# Stepwise Replacements in a Nanobody Against a Chryseobacterium Sorting-Domain Protein

The target was a Secretion system C-terminal sorting domain-containing protein from Chryseobacterium, and the sequence used may be one domain of it.

Target sequence: MKNLTTIFILLFLSLFSTSFTDHQNQWENEITECGLRMKFVKLRKTQEFEVPCKSQTKKFVIDYQLNNETVKLNFYNKSKKLIQSAELSGISKKEVSLDYSGSFVVQISSKGGTGSVVIRTN

The binder was a nanobody, a single antibody domain that contacts its target mainly through three loops, CDR1 to CDR3.

Starting design: EVQLVESGGGLVQAGGSLRLSCAASGRTSSINIMGWFRQAPGKERTFVARIELSDGSTYYADSVKGRFTISRDNAKNTVYLQMNSLKPEDTAIYYCAAVAPRGKWDFDMYWGQGTQVTVSS

A model of the two together, with the target as the first chain:
């Protein structure tokens, strides 16, 4: 009985964003449908996020505002195969194509990058 | 609406210097970052330098660090790019950019018309 209620709540939560804030490490993120939003200061630890995506889209936009330090993104499919990567620095909006549709994993790493990275659809 | 007007581009010999200016006008109260991008023929527009208007923090692309200096006029919404030790690979159209937050996660980018910088050998 609790499991059916929990499953129903989780299904509704997949239609809404989830968020996290770590004030000591100066980290914030929000997972959305087919999207991920991140803010950080002096990112040094590799982080991974599962991004739910029921859309058939393979095209995404990365909005980023970063300092000089490079931030690396790796995109993995459900089978943990690398499907795309990007190296980001500075401020821009960049279109990326994933040779894959469905839910994916984003790994983010840096040697001290500071700023924001947002992955979204158009 | 934000309007950006660049000036100071031109032809200069390698090793020379040039100073670009960018004046912002219109609804400038929301702008928190101003900076410079450049686009060489057949290439993507790439980041050059920016300044945070709140605290004056500056950031540079590796290719220009130590040669270029971004600064601002505190009395006006004007930024400058001092370009020293210019190289032929610095030849590009230089665009002024301004960034305004739109909510917690988004931002608008405003662009000038661009000013040509040509560095001859």
């Amino acid at each position: 009985m609790k499991n059916l209620t929990t499953i129903f709540i989780l299904l509704f939560l997949s239609l809404f964003s989830t968020s996290f804030t770590d004030h000591q490490n100066q980290w914030e993120n929000e997972i959305t449908e087919c999207g991920l939003r991140m803010k950080f200061v002096k990112l040094r630890k590799t982080q991974e996020f599962e991004v739910p995506c029921k859309s058939q889209t393979k095209k995404f936009v990365i909005d980023y505002q970063l300092n000089n330090e490079t931030v690396k993104l790796n995109f993995y499919n459900k089978s943990k195969k690398l499907i795309q990567s990007a190296e980001l620095s500075g401020i821009s909006k960049k279109e990326v194509s994933l040779d894959y549709s469905g839910s994916f994993v984003v790994q983010i790493s840096s040697k001290g990058g500071t700023g924001s990275v947002v992955i979204r659809t158009n | 609406e934000v309007q950006l007007v660049e000036s100071g581009g031109g032809l200069v010999q390698a090793g020379g210097s040039l100073r670009l200016s960018c004046a912002a006008s219109g609804r400038t109260s929301s702008i928190n970052i101003m900076g410079w991008f450049r686009q060489a023929p057949g290439k993507e527009r790439t980041f050059v330098a920016r300044i945070e208007l709140s605290d004056g923090s500056t950031y540079y692309a590796d290719s220009v660090k130590g040669r270029f200096t971004i600064s601002r006029d505190n009395a006006k919404n004007t930024v400058y790019l001092q370009m020293n030790s210019l190289k032929p690979e610095d030849t590009a159209i230089y665009y002024c950019a301004a960034v305004a937050p739109r909510g917690k996660w988004d931002f608008d980018m405003y662009w000038g018309q661009g000013t040509q910088v040509t560095v001859s050998s």

Residues are numbered sequentially along each chain, not by an antibody scheme. Structures and binding effects alike were computed, not measured, so every outcome here is a reasonable guess at best.

In the starting model, CDR3 did most of the work. The binder's W105 lay across target strand residues E28, E30, R37, M38, K39 and V118, and hydrogen-bonded to E30. Its neighbor F107 covered the target's D63, Q65, I91 and K93, while its backbone hydrogen-bonded to K93. Binder D106 formed a salt bridge with K93 despite sitting near the like-charged D63, and K104 paired with E28. From CDR1 and CDR2, I33 and R50 met the target's I91, and Y59 touched N67 in a loop. This design was the first baseline; each step below changed the baseline of the moment.

Step 1. The replacement was Y59T, in CDR2. It was predicted to be strongly deleterious, and the baseline stayed as it was. Y59 had rested its ring on the target's N67; with T59, the model settled on no reliable placement. Threonine is smaller and has no ring, so lost contact surface is a likely reason.

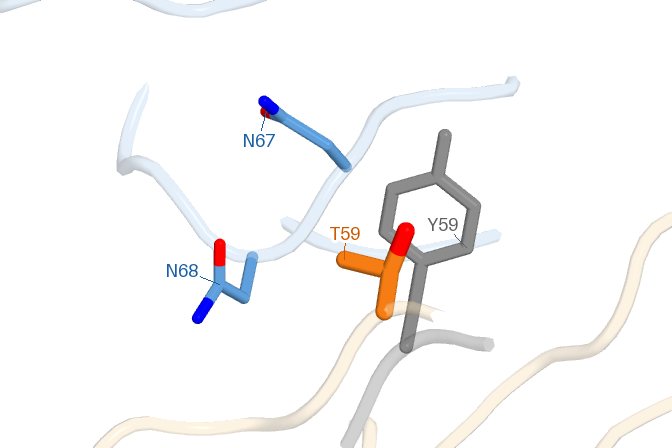
Y59T near target residues N67 and N68, with the old side chain in gray, the new one in orange and the target in blue. Each close-up shows one of several predicted models, with close polar atoms joined by dashes; the description keeps to bonds found in a majority of the models.

Step 2. Next came F107Y, in the middle of the CDR3 contact. This replacement, too, was predicted to be strongly deleterious, so the baseline was kept. F107 had packed against the target's D63, Q65, I91 and K93, and no trustworthy arrangement emerged for Y107. Tyrosine keeps the ring but adds a polar hydroxyl, which this closely packed spot may not accommodate.

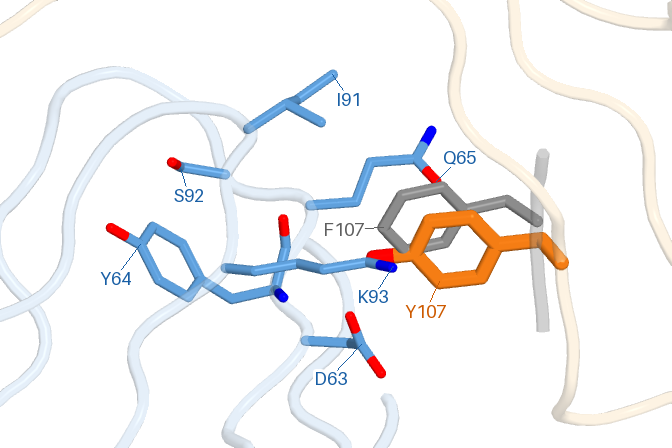
F107Y beside target residues D63, Y64, Q65, I91, S92 and K93.

Step 3. The same position then received F107L. A strongly deleterious effect was predicted, and the baseline did not change. Leucine is greasy like phenylalanine but lacks the flat ring that had covered D63, Q65, I91 and K93. The model could not place the variant with confidence, which suggests that hydrophobicity alone was not enough here.

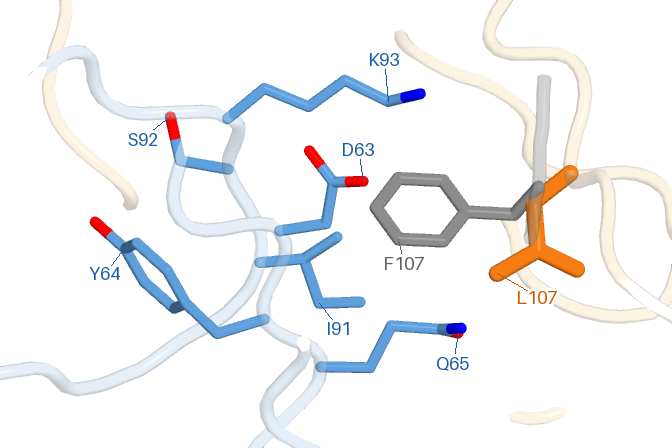
F107L, laid onto the earlier design's pose, beside target residues D63, Y64, Q65, I91, S92 and K93.

Step 4. D106T altered the neighboring CDR3 residue. It was predicted to be strongly deleterious, leaving the baseline in place. D106 had formed a salt bridge with the target's K93, though it also sat close to the target's acidic D63. Threonine is uncharged and cannot form that bridge, a probable cause of the lost confidence in the binding pose.

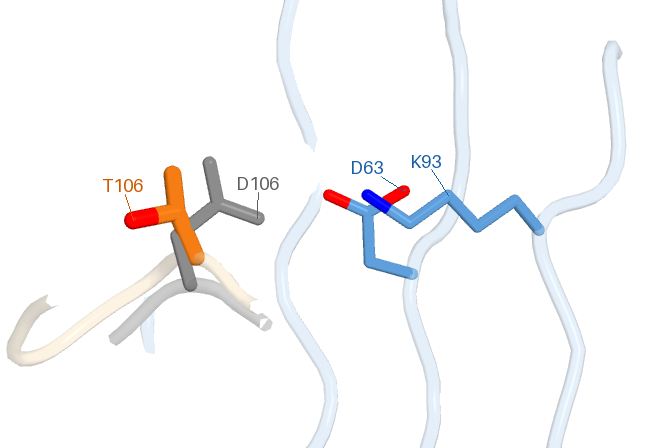
D106T, laid onto the earlier design's pose, with target residues D63 and K93.

Step 5. Two replacements were made together: Y59L in CDR2 and F107T in CDR3. The pair was predicted to be strongly deleterious, and the baseline stood. Both changes removed aromatic rings, one from N67 and the other from the D63, Q65, I91 and K93 surface. The binding pose became unreliable, perhaps because of that combined loss, but this step cannot divide the blame.

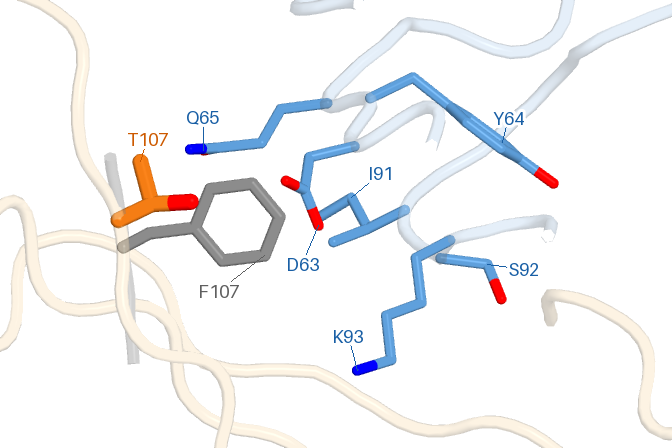
The F107T half of the pair, beside target residues D63, Y64, Q65, I91, S92 and K93.

Step 6. R50Q replaced a long, positively charged CDR2 side chain with a shorter, neutral one. It was predicted to be beneficial and became the new baseline. R50 had hydrogen-bonded to the backbone of the target's L66 and packed on I91. Q50 kept both contacts and added a hydrogen bond to the backbone of I91. Elsewhere, the binder's F37 and F47 now reached S92 and S89, and Y59 reached L66, while Y60's backbone bond to N68 and W105's bond to E30 disappeared. A neutral amide, well suited to bonding with backbone, may explain part of the gain.

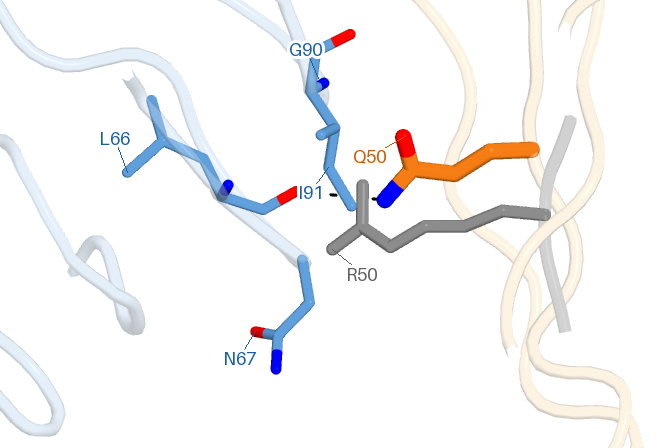
R50Q near target residues L66, N67, G90 and I91.

Step 7. D106W put a large aromatic residue where the CDR3 aspartate had been. The prediction was strongly deleterious, so the R50Q design remained the baseline. As with threonine, the negative charge that had paired with the target's K93 was gone, and no dependable pose was found. Losing that charge is an explanation that fits both variants.

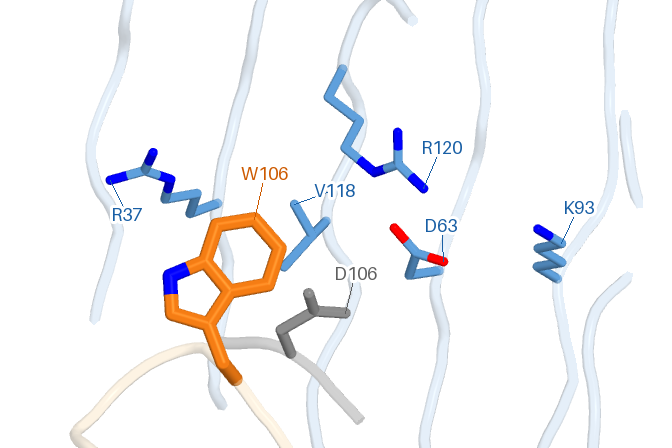
D106W with target residues R37, D63, K93, V118 and R120.

Step 8. W105P changed the broadest CDR3 contact. It was predicted to be strongly deleterious, and the baseline was retained. W105 had spread over the target's E28, E30, R37, M38, K39 and V118. Proline is far smaller and not aromatic, so it probably could not cover that surface; the model offered no convincing placement.

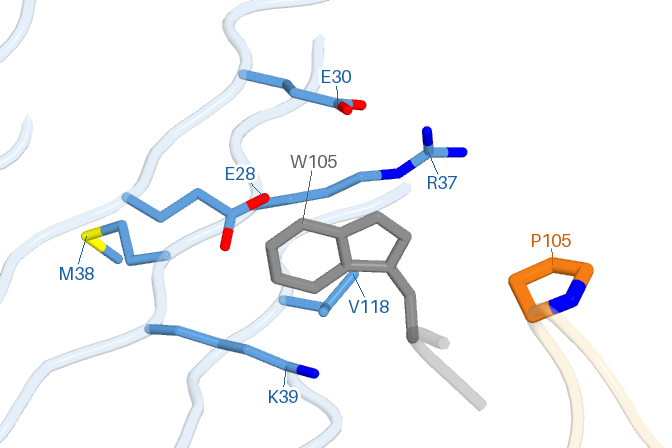
W105P, laid onto the earlier design's pose, with target residues E28, E30, R37, M38, K39 and V118.

Step 9. Y59L was now tested by itself. It was predicted to be deleterious, though less severely than the failures before it, and the baseline held. In that baseline, Y59 touched the target's L66, N67, N68, E69 and G90, and its side chain hydrogen-bonded to the backbone of E69 and T70. L59 kept only N68, although Q50 gained contact with G90. Without a ring or hydroxyl, leucine had less to offer this loop.

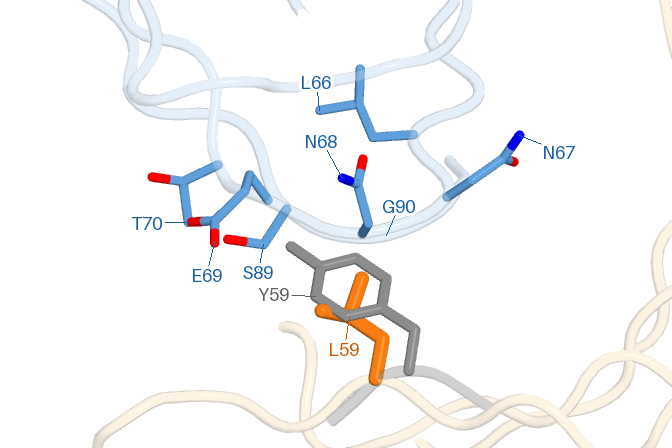
Y59L near target residues L66, N67, N68, E69, T70, S89 and G90.

Step 10. Two replacements arrived together: Y59F in CDR2 and G103S in CDR3. The pair was predicted to be beneficial and became the new baseline. F59 held every packing contact of Y59, on L66, N67, N68, E69 and G90, but gave up the hydrogen bonds to the backbone of E69 and T70. Residue 103 had no steady target contact before or after. The contacts therefore do not explain the gain, and neither replacement can claim it alone.

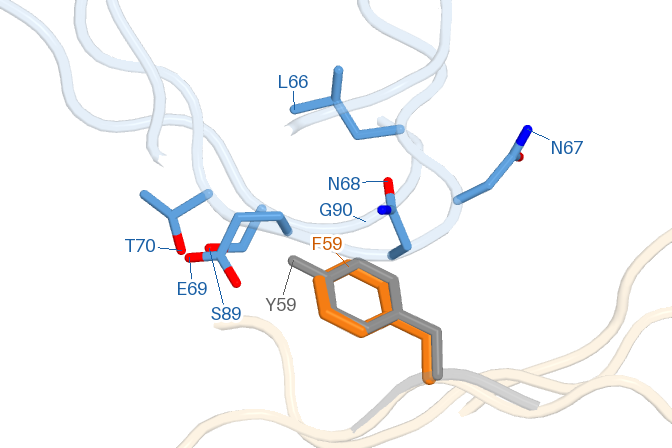
Y59F near target residues L66, N67, N68, E69, T70, S89 and G90.

Step 11. F59M and F107W were combined next. Together they were predicted to be strongly deleterious, and the baseline went forward unchanged. By now F107 also touched the target's Y64 and S92. Tryptophan is aromatic but larger, and may have been too bulky for that site, while methionine removed the ring at 59. With no reliable pose, the two effects could not be separated.

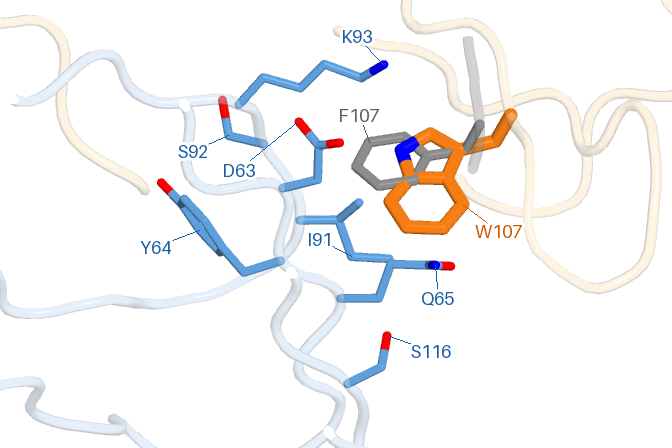
The F107W half of the pair, laid onto the earlier design's pose, with target residues D63, Y64, Q65, I91, S92, K93 and S116.

Step 12. F59L brought leucine back to position 59, this time in place of phenylalanine. It was predicted to be strongly deleterious, so F59 stayed in the baseline. L59 still touched the target's N67 and N68 but lost L66, E69 and G90. Both residues are hydrophobic, so the missing ring is the likelier cause.

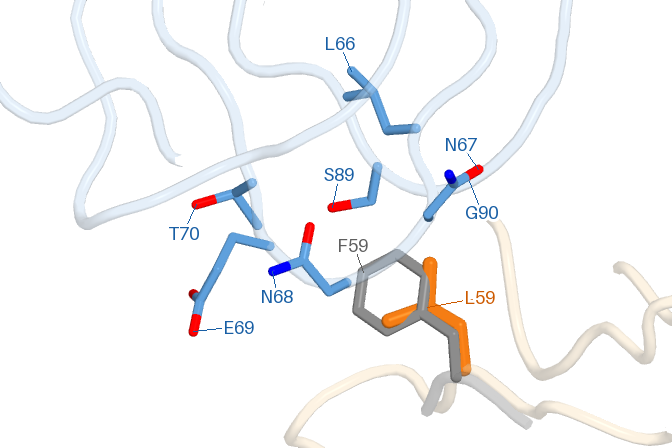
F59L near target residues L66, N67, N68, E69, T70, S89 and G90.

Step 13. F107E placed an acidic side chain in the CDR3 contact. A strongly deleterious effect was predicted, and the baseline stayed. The target's K93 might seem an attractive partner for glutamate, but D63 is also there, with the same charge. Replacing a nonpolar ring with a charged chain probably cost more than K93 could repay, and no firm pose resulted.

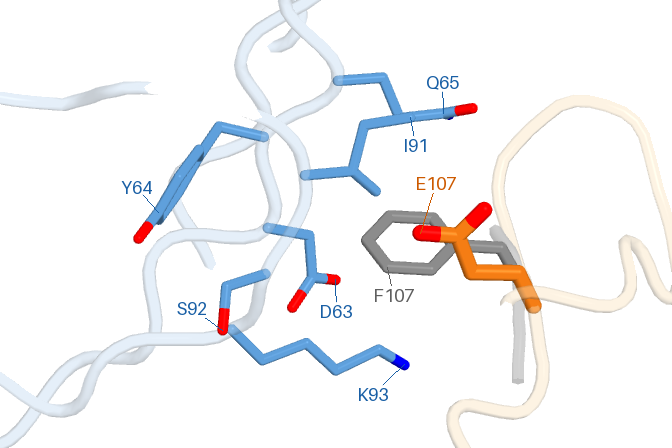
F107E, laid onto the earlier design's pose, with target residues D63, Y64, Q65, I91, S92 and K93.

Step 14. F59K and F107P were introduced as a pair. They were predicted to be strongly deleterious, leaving the baseline as before. Both aromatic rings vanished at once, which may be why the model lost its grip on the pose. The share owed to each remains unknown.

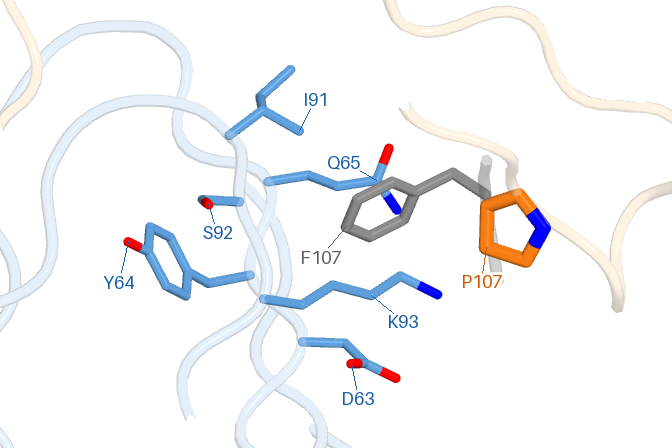
The F107P half of the pair, laid onto the earlier design's pose, with target residues D63, Y64, Q65, I91, S92 and K93.

Step 15. I33F enlarged a CDR1 side chain. It was predicted to be beneficial and became the new baseline. Like I33, F33 packed on the target's I91, and the binder's F59 also gained contact with S89. The larger aromatic side chain may cover I91 better, though the listed contacts changed little.

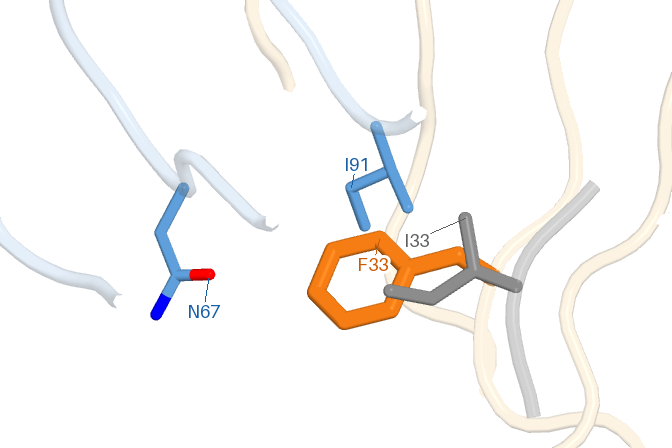
I33F with target residues N67 and I91.

Step 16. F107Y was tried again, now in the improved background. It was once more predicted to be strongly deleterious, and the baseline stood. The outcome matched the earlier attempt: no dependable pose, even with the better-packed surroundings. The added hydroxyl again looks like the likely problem.

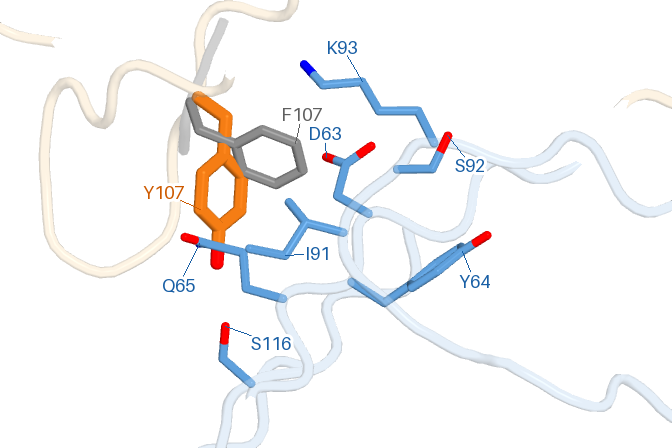
F107Y, laid onto the earlier design's pose, with target residues D63, Y64, Q65, I91, S92, K93 and S116.

The best design overall was the one from Step 15, carrying I33F, R50Q, Y59F and G103S. It was predicted to be far better than the starting design, with a confidently modelled interface.

Final design: EVQLVESGGGLVQAGGSLRLSCAASGRTSSINFMGWFRQAPGKERTFVAQIELSDGSTFYADSVKGRFTISRDNAKNTVYLQMNSLKPEDTAIYYCAAVAPRSKWDFDMYWGQGTQVTVSS

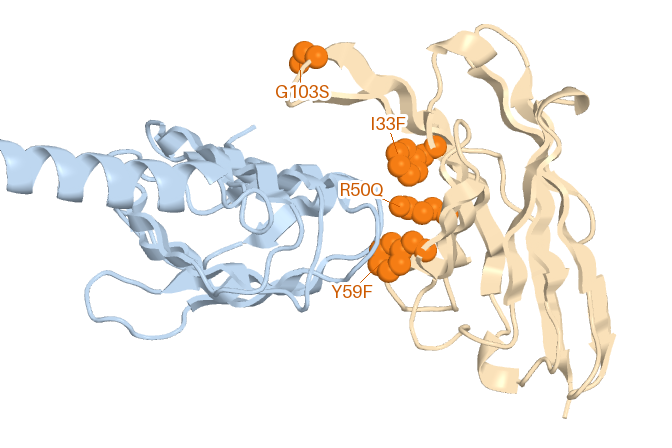
The whole final complex, with the target in pale blue, the binder in pale orange and the side chains that differ from the start as orange spheres.

What this target wants from a binder

The predictions favor an aromatic anchor in CDR3, set against the target's D63, Q65, I91 and K93. Position 107 should stay phenylalanine: tyrosine, leucine and glutamate each failed alone, while threonine, tryptophan and proline failed only in pairs, so their verdicts are less certain. Position 106 needs a negative charge for K93, since neither threonine nor tryptophan could stand in for aspartate. W105 appears valuable for its broad cover over R37, M38, K39 and V118, but only proline was tested there.

At position 59, an aromatic ring suits the N67 to E69 loop and nearby G90. Leucine lost contacts in both solo tests and threonine also failed, while methionine and lysine were seen only in pairs. Phenylalanine's advantage over tyrosine is unproven, because it arrived with G103S. Position 50 favors a neutral glutamine that bonds to the backbone of L66 and I91, and position 33 favors phenylalanine over isoleucine against I91.

The things to avoid are shrinking the aromatic contacts, adding polar groups at 107 and removing the charge at 106. K104, which pairs with E28, and R102, which sits near the like-charged K93, were never varied, so their importance remains open.